# Editing a minibinder against an SRPBCC family protein

The target is an SRPBCC family protein from Acidimicrobiia.

Target sequence: MKVTWFSARNISLSTVPVPLEEIWTLITDPSTLASLTPLVRSIEASGSHWRWTLNGIEGLGLKVEPEFTERMEFTHQEQIVFAHDPPEGANERASVEGVYDFVPVGTHSTELKVDLTLAVNLPLPRLSRPAVESIMHTSMRLTGQRFASNLYTQLGLDPDDVDIAELPVPKR

Starting binder: SELEEEAQRKIMEYANEQYKKMLKEYEEKVKEIEEERGGELTEEEKEEYLYNAHARFLEKLREYAYEKEEELEEEEEEQ

Predicted structure:
Amino acid sequence: MKVTWFSARNISLSTVPVPLEEIWTLITDPSTLASLTPLVRSIEASGSHWRWTLNGIEGLGLKVEPEFTERMEFTHQEQIVFAHDPPEGANERASVEGVYDFVPVGTHSTELKVDLTLAVNLPLPRLSRPAVESIMHTSMRLTGQRFASNLYTQLGLDPDDVDIAELPVPKR
Amino acid sequence: SELEEEAQRKIMEYANEQYKKMLKEYEEKVKEIEEERGGELTEEEKEEYLYNAHARFLEKLREYAYEKEEELEEEEEEQ
Repeated sequence: MKVTWFSARNISLSTVPVPLEEIWTLITDPSTLASLTPLVRSIEASGSHWRWTLNGIEGLGLKVEPEFTERMEFTHQEQIVFAHDPPEGANERASVEGVYDFVPVGTHSTELKVDLTLAVNLPLPRLSRPAVESIMHTSMRLTGQRFASNLYTQLGLDPDDVDIAELPVPKR
Repeated sequence: SELEEEAQRKIMEYANEQYKKMLKEYEEKVKEIEEERGGELTEEEKEEYLYNAHARFLEKLREYAYEKEEELEEEEEEQ
């Protein structure tokens, strides 16, 4: 079975009407971050290395539960950087690379910029790359909306007030 | 190559059609279950159904894409 790496990048910007510290506290806790992120079963932290486990795929007698390991770099109340850093010898089939940026807006609001690249290794031929990556872009947008809604709910805000702007991805 | 680009276009068209169909069937299934149950599914329940719907979609796309890859290889050998 041939396997191919597929990737998609999404950059989003939102202003959340709560102080930065409240968002930071939620997002820097592995258990809380997992509960905010759609389809994530758990995040297990070992120092700076966080192991993400996604919910399994069940159907037609097949179940797969992807795991991937991210090196997390925290700059207190400014930035979180994600970098794929699997254990030696591991063959991880998914990863996220990217950055969360936090900027206070006055005393009661926070600008949150999320710049993520999702990569997955699937048993699909390279000919399918444009189709698969297009679907990945759509899925990232939907996941970003759900993450923001979950975050709003956790903060005691109305999830219907979520307002996310997608920013253009710089060309390489 | 023009043959490779045509194969990618066919795969893209198939993927777009099947993905839209999958989303529509998912939404109809959720609505049907909620009506029968007399209450809304939790977000976790909906996510699980949608994730499994994606899995079935990917299997169909895999089958179609490999078929197009085989056709492309045969066409290239005939040239």

Every structure and every effect on binding described here comes from computation rather than experiment.

## Ala15→Met

What does Ala15→Met, in the binder's first helix, do to the starting design?

Predicted binding is reduced, so the starting design remains the reference for comparison. Methionine rests against target Ala131 and Ile135, which alanine only grazes. However, binder Tyr19 leaves Ile135 and binder Glu47 loses its salt bridge to target Arg146, suggesting that the extra bulk shifts the binder.

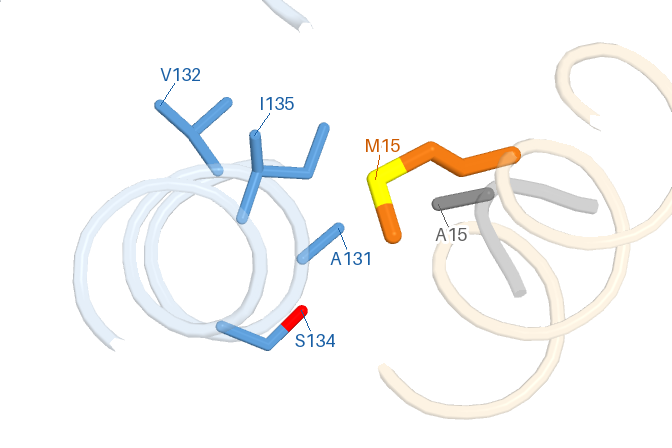
Ala15→Met beside target Ala131 and Ile135, with the old side chain gray, the new one orange and target residues blue. Only one of the repeated predictions is pictured each time, with dashes for its possible hydrogen bonds; the text counts only contacts that most of the models share.

## Ile11→Val

How does the design respond to Ile11→Val in the first helix?

Predicted binding is unchanged. Isoleucine lies against target Leu127 and Ser128, while the shorter valine keeps only Ser128. Contacts elsewhere are both gained and lost, with no net benefit, and Ile11 stays.

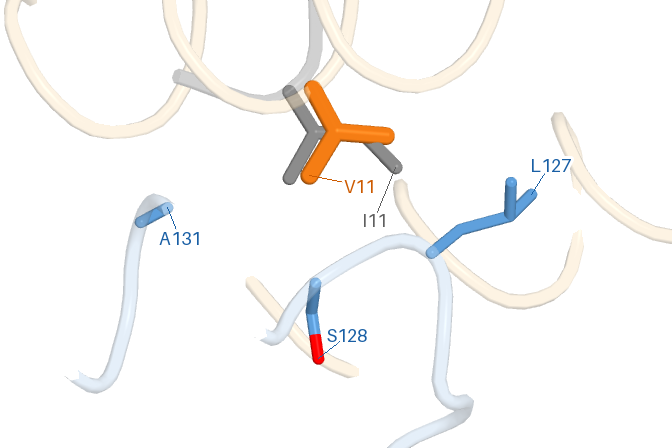
Ile11→Val with target Leu127, Ser128 and Ala131.

## Glu69→Pro

What follows from Glu69→Pro in the binder's second helix?

The design ranks far worse. Glutamate forms a salt bridge with target Lys2 and touches Leu127; proline holds no steady contact, and binder Leu72 also leaves Leu127. Proline lacks a backbone amide hydrogen, so it may distort the helix.

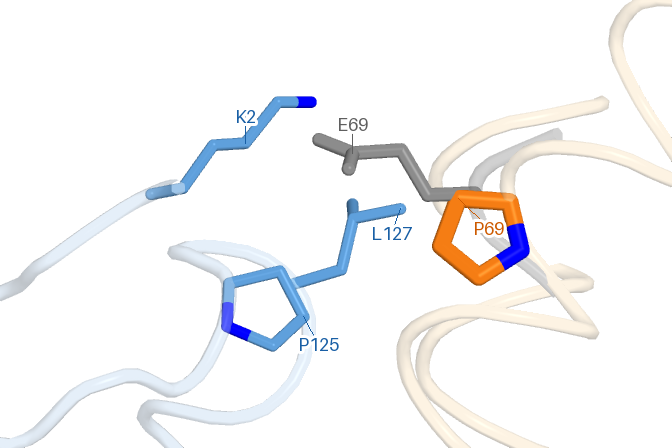
Glu69→Pro with target Lys2, Pro125 and Leu127.

## Arg62→Glu

What is the effect of reversing a second-helix charge with Arg62→Glu?

Predicted affinity falls sharply. Arginine contacts target Met1 and Leu124, whereas glutamate keeps only Leu124, and the distant bridge from binder Glu47 to target Arg146 disappears. A shorter, negative side chain may suit this spot poorly, though the contacts do not fully explain so large a drop.

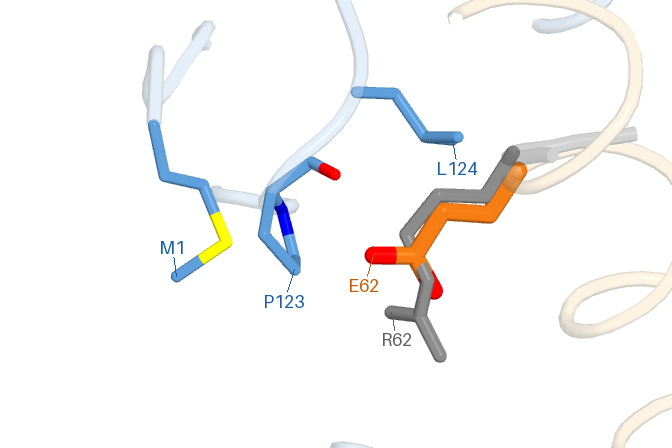
Arg62→Glu with target Met1, Pro123 and Leu124.

## Glu69→Gln

How does removing a charge with Glu69→Gln compare with the reference?

It is predicted to be tolerated, without gain. Glutamine gives up the salt bridge and only brushes target Lys2, Pro125 and Leu127. The bridge therefore looks dispensable, which points to backbone distortion as proline's likelier problem.

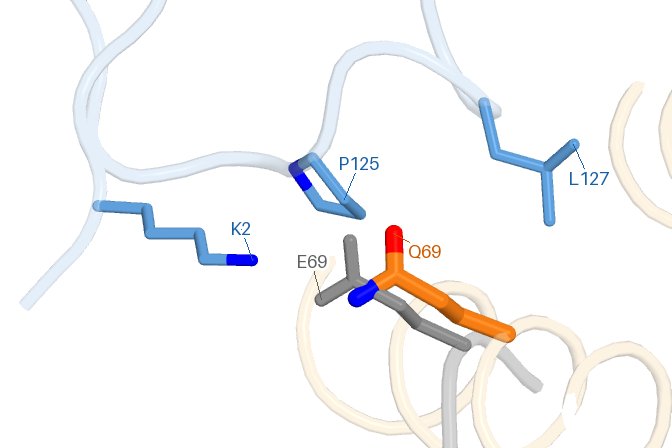
Glu69→Gln with target Lys2, Pro125 and Leu127.

## Met12→Phe

What happens when Met12→Phe puts an aromatic ring on the first helix?

The design ranks about the same, and Met12 stays. Phenylalanine covers the same target residues as methionine: Pro130, Ala131 and Ser134. This helical surface seems to have room for a ring without rewarding it.

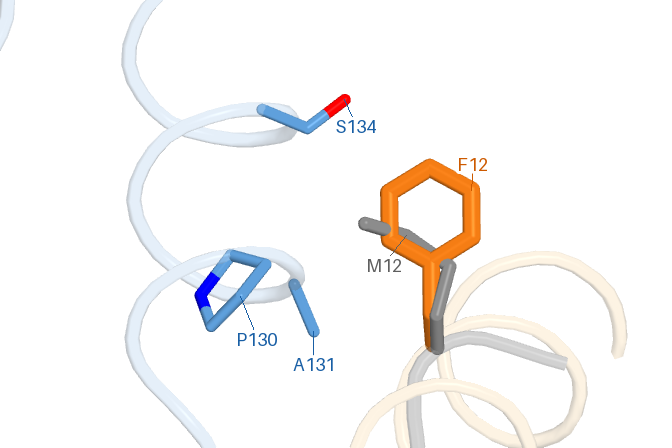
Met12→Phe with target Pro130, Ala131 and Ser134.

## Tyr51→Thr

How does Tyr51→Thr, in the second helix, affect the design?

Predicted binding is improved, and this design becomes the reference. Tyrosine lies along the target's Asn55–Gly56–Ile57 loop and hydrogen-bonds to the Asn55 backbone. Threonine only skims target Leu39, Asn55 and Gly56, but binder Glu47 gains a hydrogen bond to the Leu39 backbone. Removing the ring may let the helix settle more favorably against these loops.

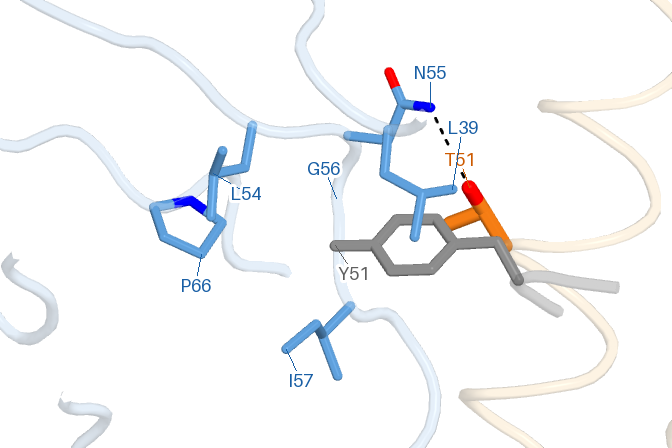
Tyr51→Thr with target Leu39, Asn55, Gly56 and Ile57.

## Gln8→Trp

With Thr51 in place, what does Gln8→Trp do in the first helix?

By the model, the design is far less likely to bind. Glutamine sits against target Leu127 and Pro130, but with tryptophan the binder cannot be placed reliably on the target. Crowding by the large ring is plausible, though no dependable contacts are available to show it.

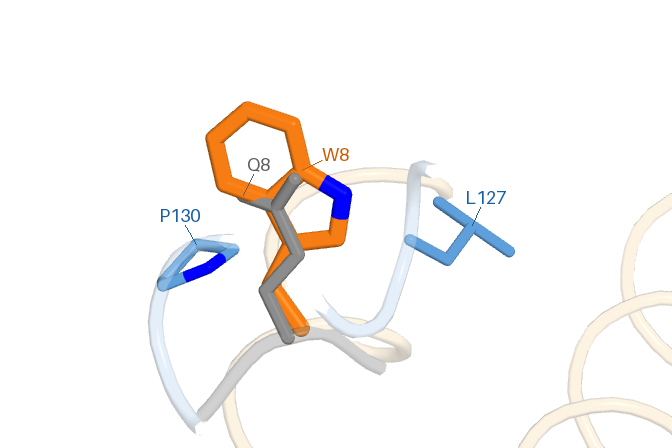
Gln8→Trp with target Leu127 and Pro130.

## Glu47→Asp

What comes of shortening a second-helix acid with Glu47→Asp?

Predicted affinity rises, and the reference now carries both Thr51 and Asp47. Aspartate preserves glutamate's contact with target Pro38, its hydrogen bond to the Leu39 backbone and its salt bridge to Arg146. It also nestles against Leu39, as binder Leu50 now does. The shorter side chain probably draws the helix toward this loop while keeping the charge pair.

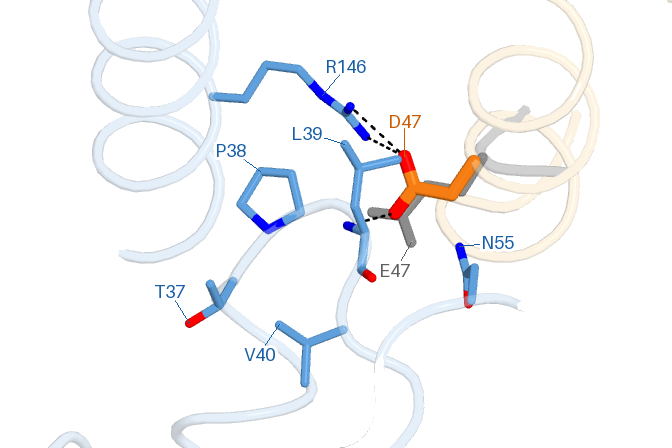
Glu47→Asp with target Pro38, Leu39 and Arg146.

## Tyr66→Asp

How does the second helix take Tyr66→Asp?

Predicted binding is unchanged, and Tyr66 stays. Tyrosine leans on target Pro125, which aspartate hardly reaches. Binder Leu61 gains contact with target Leu124, while binder Arg62 loses a hydrogen bond to the Pro123 backbone. These shifts may offset each other.

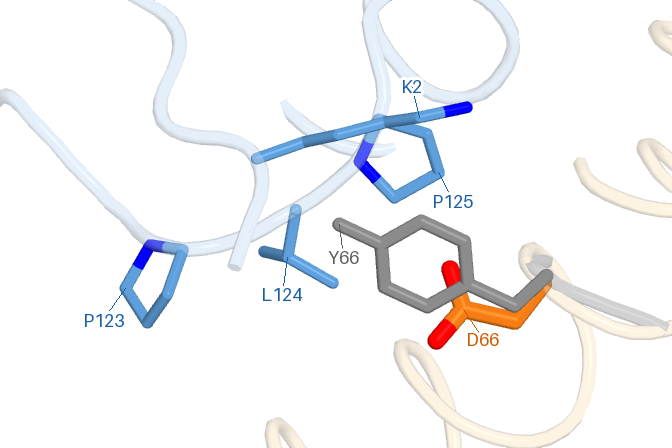
Tyr66→Asp with target Pro123, Leu124 and Pro125.

## Arg62→Lys

What does swapping one basic residue for another, Arg62→Lys, do?

The design ranks level with the reference. Arginine here touches target Pro123 and Leu124 and hydrogen-bonds to the Pro123 backbone; lysine retains only Leu124. Since glutamate also kept Leu124 yet fared much worse, length or positive charge seems more important than that hydrogen bond.

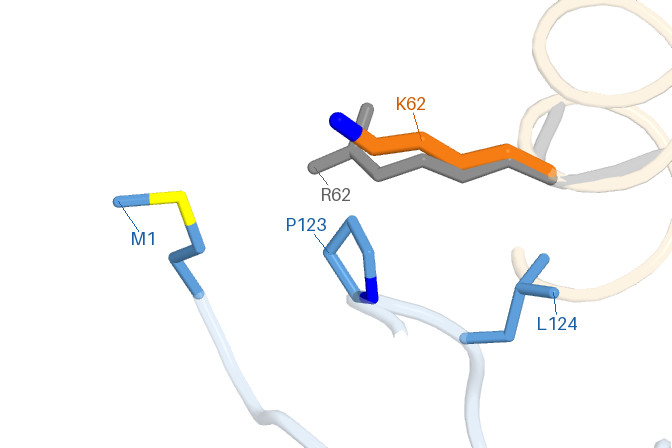
Arg62→Lys with target Pro123 and Leu124.

## Glu69→Asp

What is the result of Glu69→Asp in the current reference?

It is predicted to be tolerated, with no advantage. Glutamate in this design only grazes target Pro125 and Leu127. Aspartate rests on Pro125 and forms a salt bridge with target Lys2, as does binder Glu73. As the glutamine edit suggested, pairing with Lys2 appears to add little.

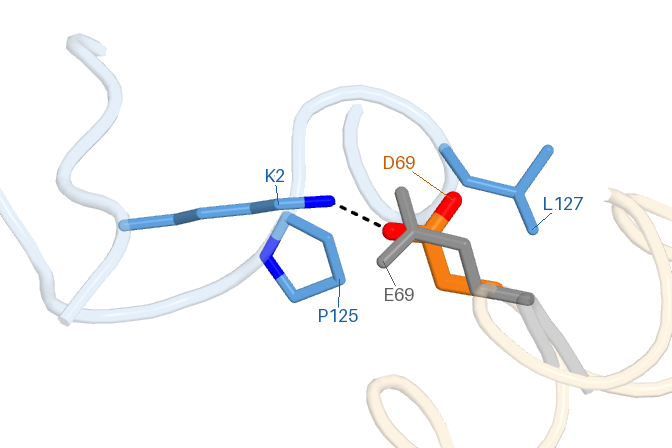
Glu69→Asp with target Lys2, Pro125 and Leu127.

## Met12→Lys

How does the first helix respond to the charge introduced by Met12→Lys?

Predicted affinity holds steady. Lysine keeps methionine's contacts with target Ala131 and Ser134 but loses Pro130. Binder Ile11 picks up Ala131 and binder Asn16 hydrogen-bonds to Ser134, so neighbors may compensate.

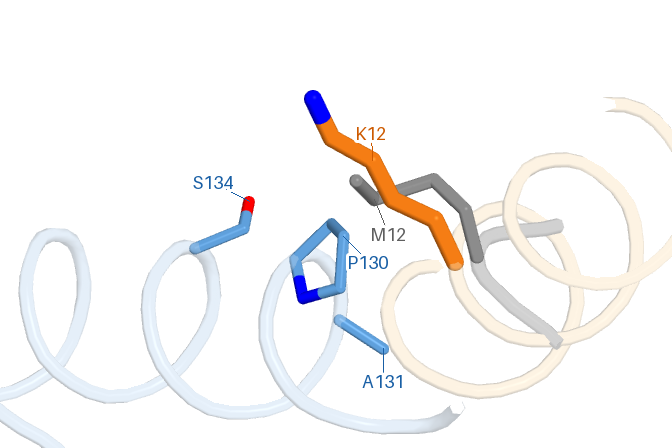
Met12→Lys with target Pro130, Ala131 and Ser134.

## Gln8→Trp with Asp47 present

How does Gln8→Trp fare now that the reference includes Asp47?

The design ranks worse, though the drop is smaller than before. Tryptophan contacts target Leu127 but loses glutamine's contact with Pro130. Setbacks on both backgrounds suggest that the ring fits poorly here, and Gln8 stays.

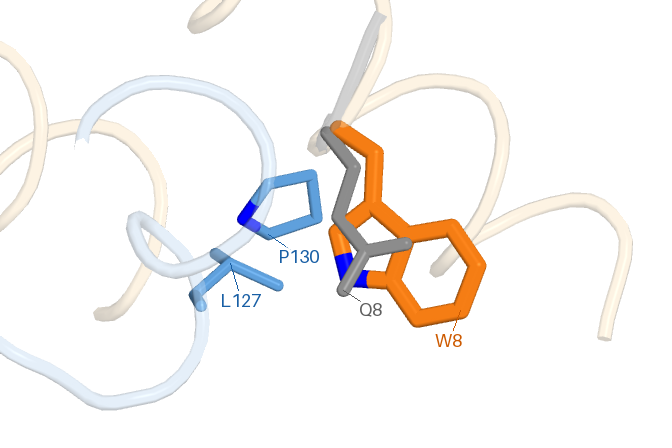
Gln8→Trp with target Leu127 and Pro130.

## Met12→Leu

What does a branched side chain do in Met12→Leu?

Predicted binding is unchanged. Of methionine's target partners, leucine keeps Ala131 and loses Pro130 and Ser134, while binder Ile11 gains Ala131. With phenylalanine and lysine also tolerated, this position appears permissive.

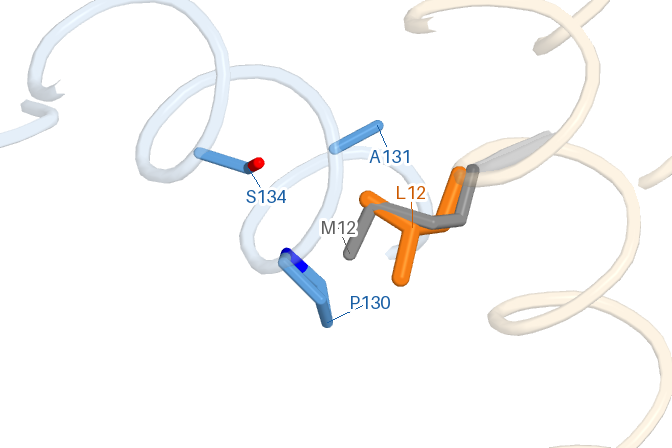
Met12→Leu with target Pro130, Ala131 and Ser134.

## Ala55→Ser

What comes of adding a hydroxyl to the second helix with Ala55→Ser?

The design ranks about the same, and Ala55 stays. Alanine lightly touches target Ile57 and Glu58, whereas serine hydrogen-bonds to the Glu58 backbone. Binder Glu43 also bonds to target Asn150, but binder Thr51 leaves Ile57. New hydrogen bonds may bring little because they replace bonds to water.

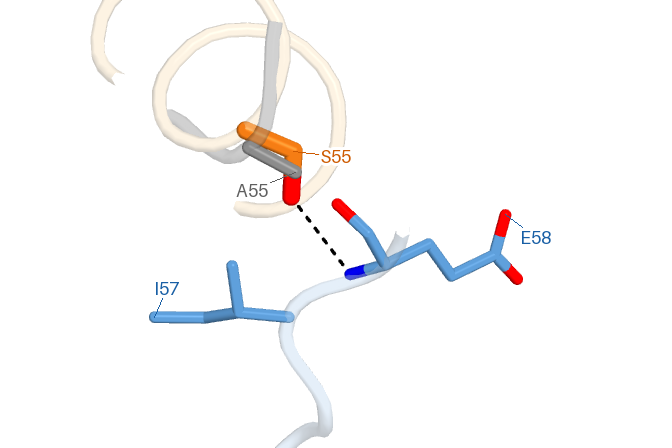
Ala55→Ser with target Ile57 and Glu58.

## Glu48→Asp

What does Glu48→Asp, next to binder Asp47, change?

Predicted affinity stays level, so the edit is not carried forward. Glutamate only brushes target Asn55; aspartate hydrogen-bonds to it and forms a salt bridge with target Arg41. Binder Asp47 also gains a backbone hydrogen bond with Asn55. The contacts do not explain the lack of benefit.

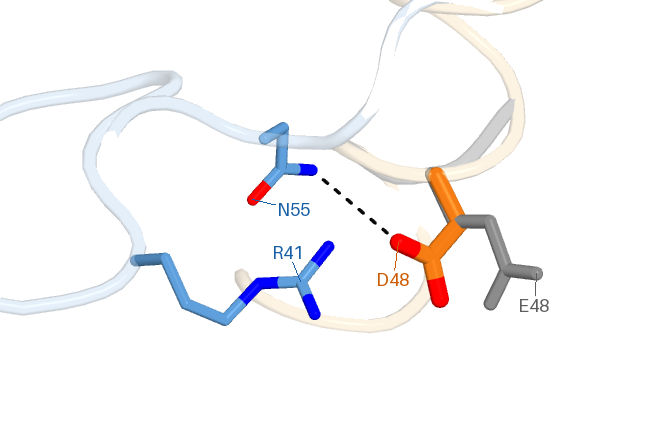
Glu48→Asp with target Arg41 and Asn55.

## Ala55→Pro

What is the effect of Ala55→Pro in the middle of the second helix?

It is predicted to be damaging. Proline presses against target Glu58 more than alanine does, but binder Ala15, Leu50 and Arg62 lose, respectively, contact with target Ile135, contact with Leu39 and the hydrogen bond to Pro123. Such scattered losses suggest a distorted helix, especially as serine is tolerated here.

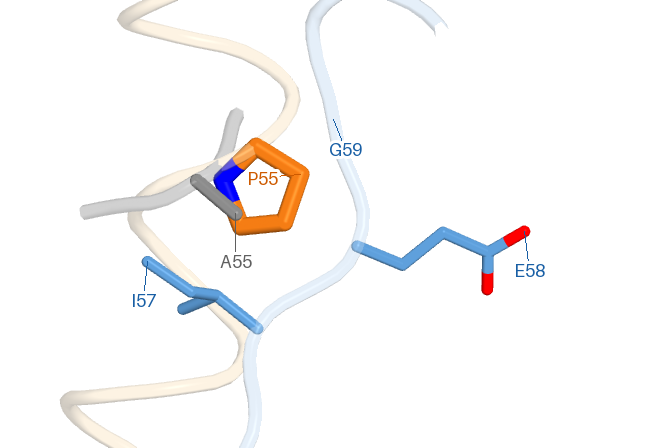
Ala55→Pro with target Ile57, Glu58 and Gly59.

## What this target wants from a binder

The best design carries Tyr51→Thr and Glu47→Asp. It ranks far better than the start, and its interface is predicted with confidence.

Final binder: SELEEEAQRKIMEYANEQYKKMLKEYEEKVKEIEEERGGELTEEEKDEYLTNAHARFLEKLREYAYEKEEELEEEEEEQ

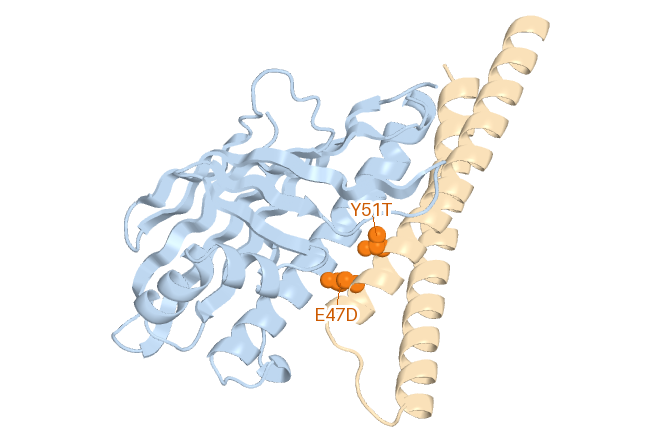
The final complex, with the target pale blue, the binder pale orange and side chains that differ from the start shown as orange spheres.

The predictions favor a short acid at binder position 47, where aspartate reaches the target's Leu39 backbone and Arg146, with binder Glu43 also pairing with Arg146 and Leu50 touching Leu39. They favor small threonine over tyrosine at position 51, against target Asn55 and Ile57.

Along the target helix from Leu127 to Thr138, the modelled contacts are largely nonpolar. Binder Ala7, Gln8, Ile11 and Leu72 gather around Leu127, while Ala15, Tyr19 and Phe57 meet Ile135. Of these, only positions 8, 11 and 15 are tested: glutamine is preferred to tryptophan at 8, isoleucine or valine serves at 11, and alanine is preferred to methionine at 15. Beside the target's Pro123–Pro125 loop, the predictions favor a long, basic side chain at binder position 62.

Binder positions 12, 48, 66 and 69 allow some variation, and extra salt bridges to target Lys2 or Arg41 bring no predicted gain. The predictions argue against bulk at binder positions 8, 15 and 51, glutamate at 62, and proline within the second helix at 55 or 69.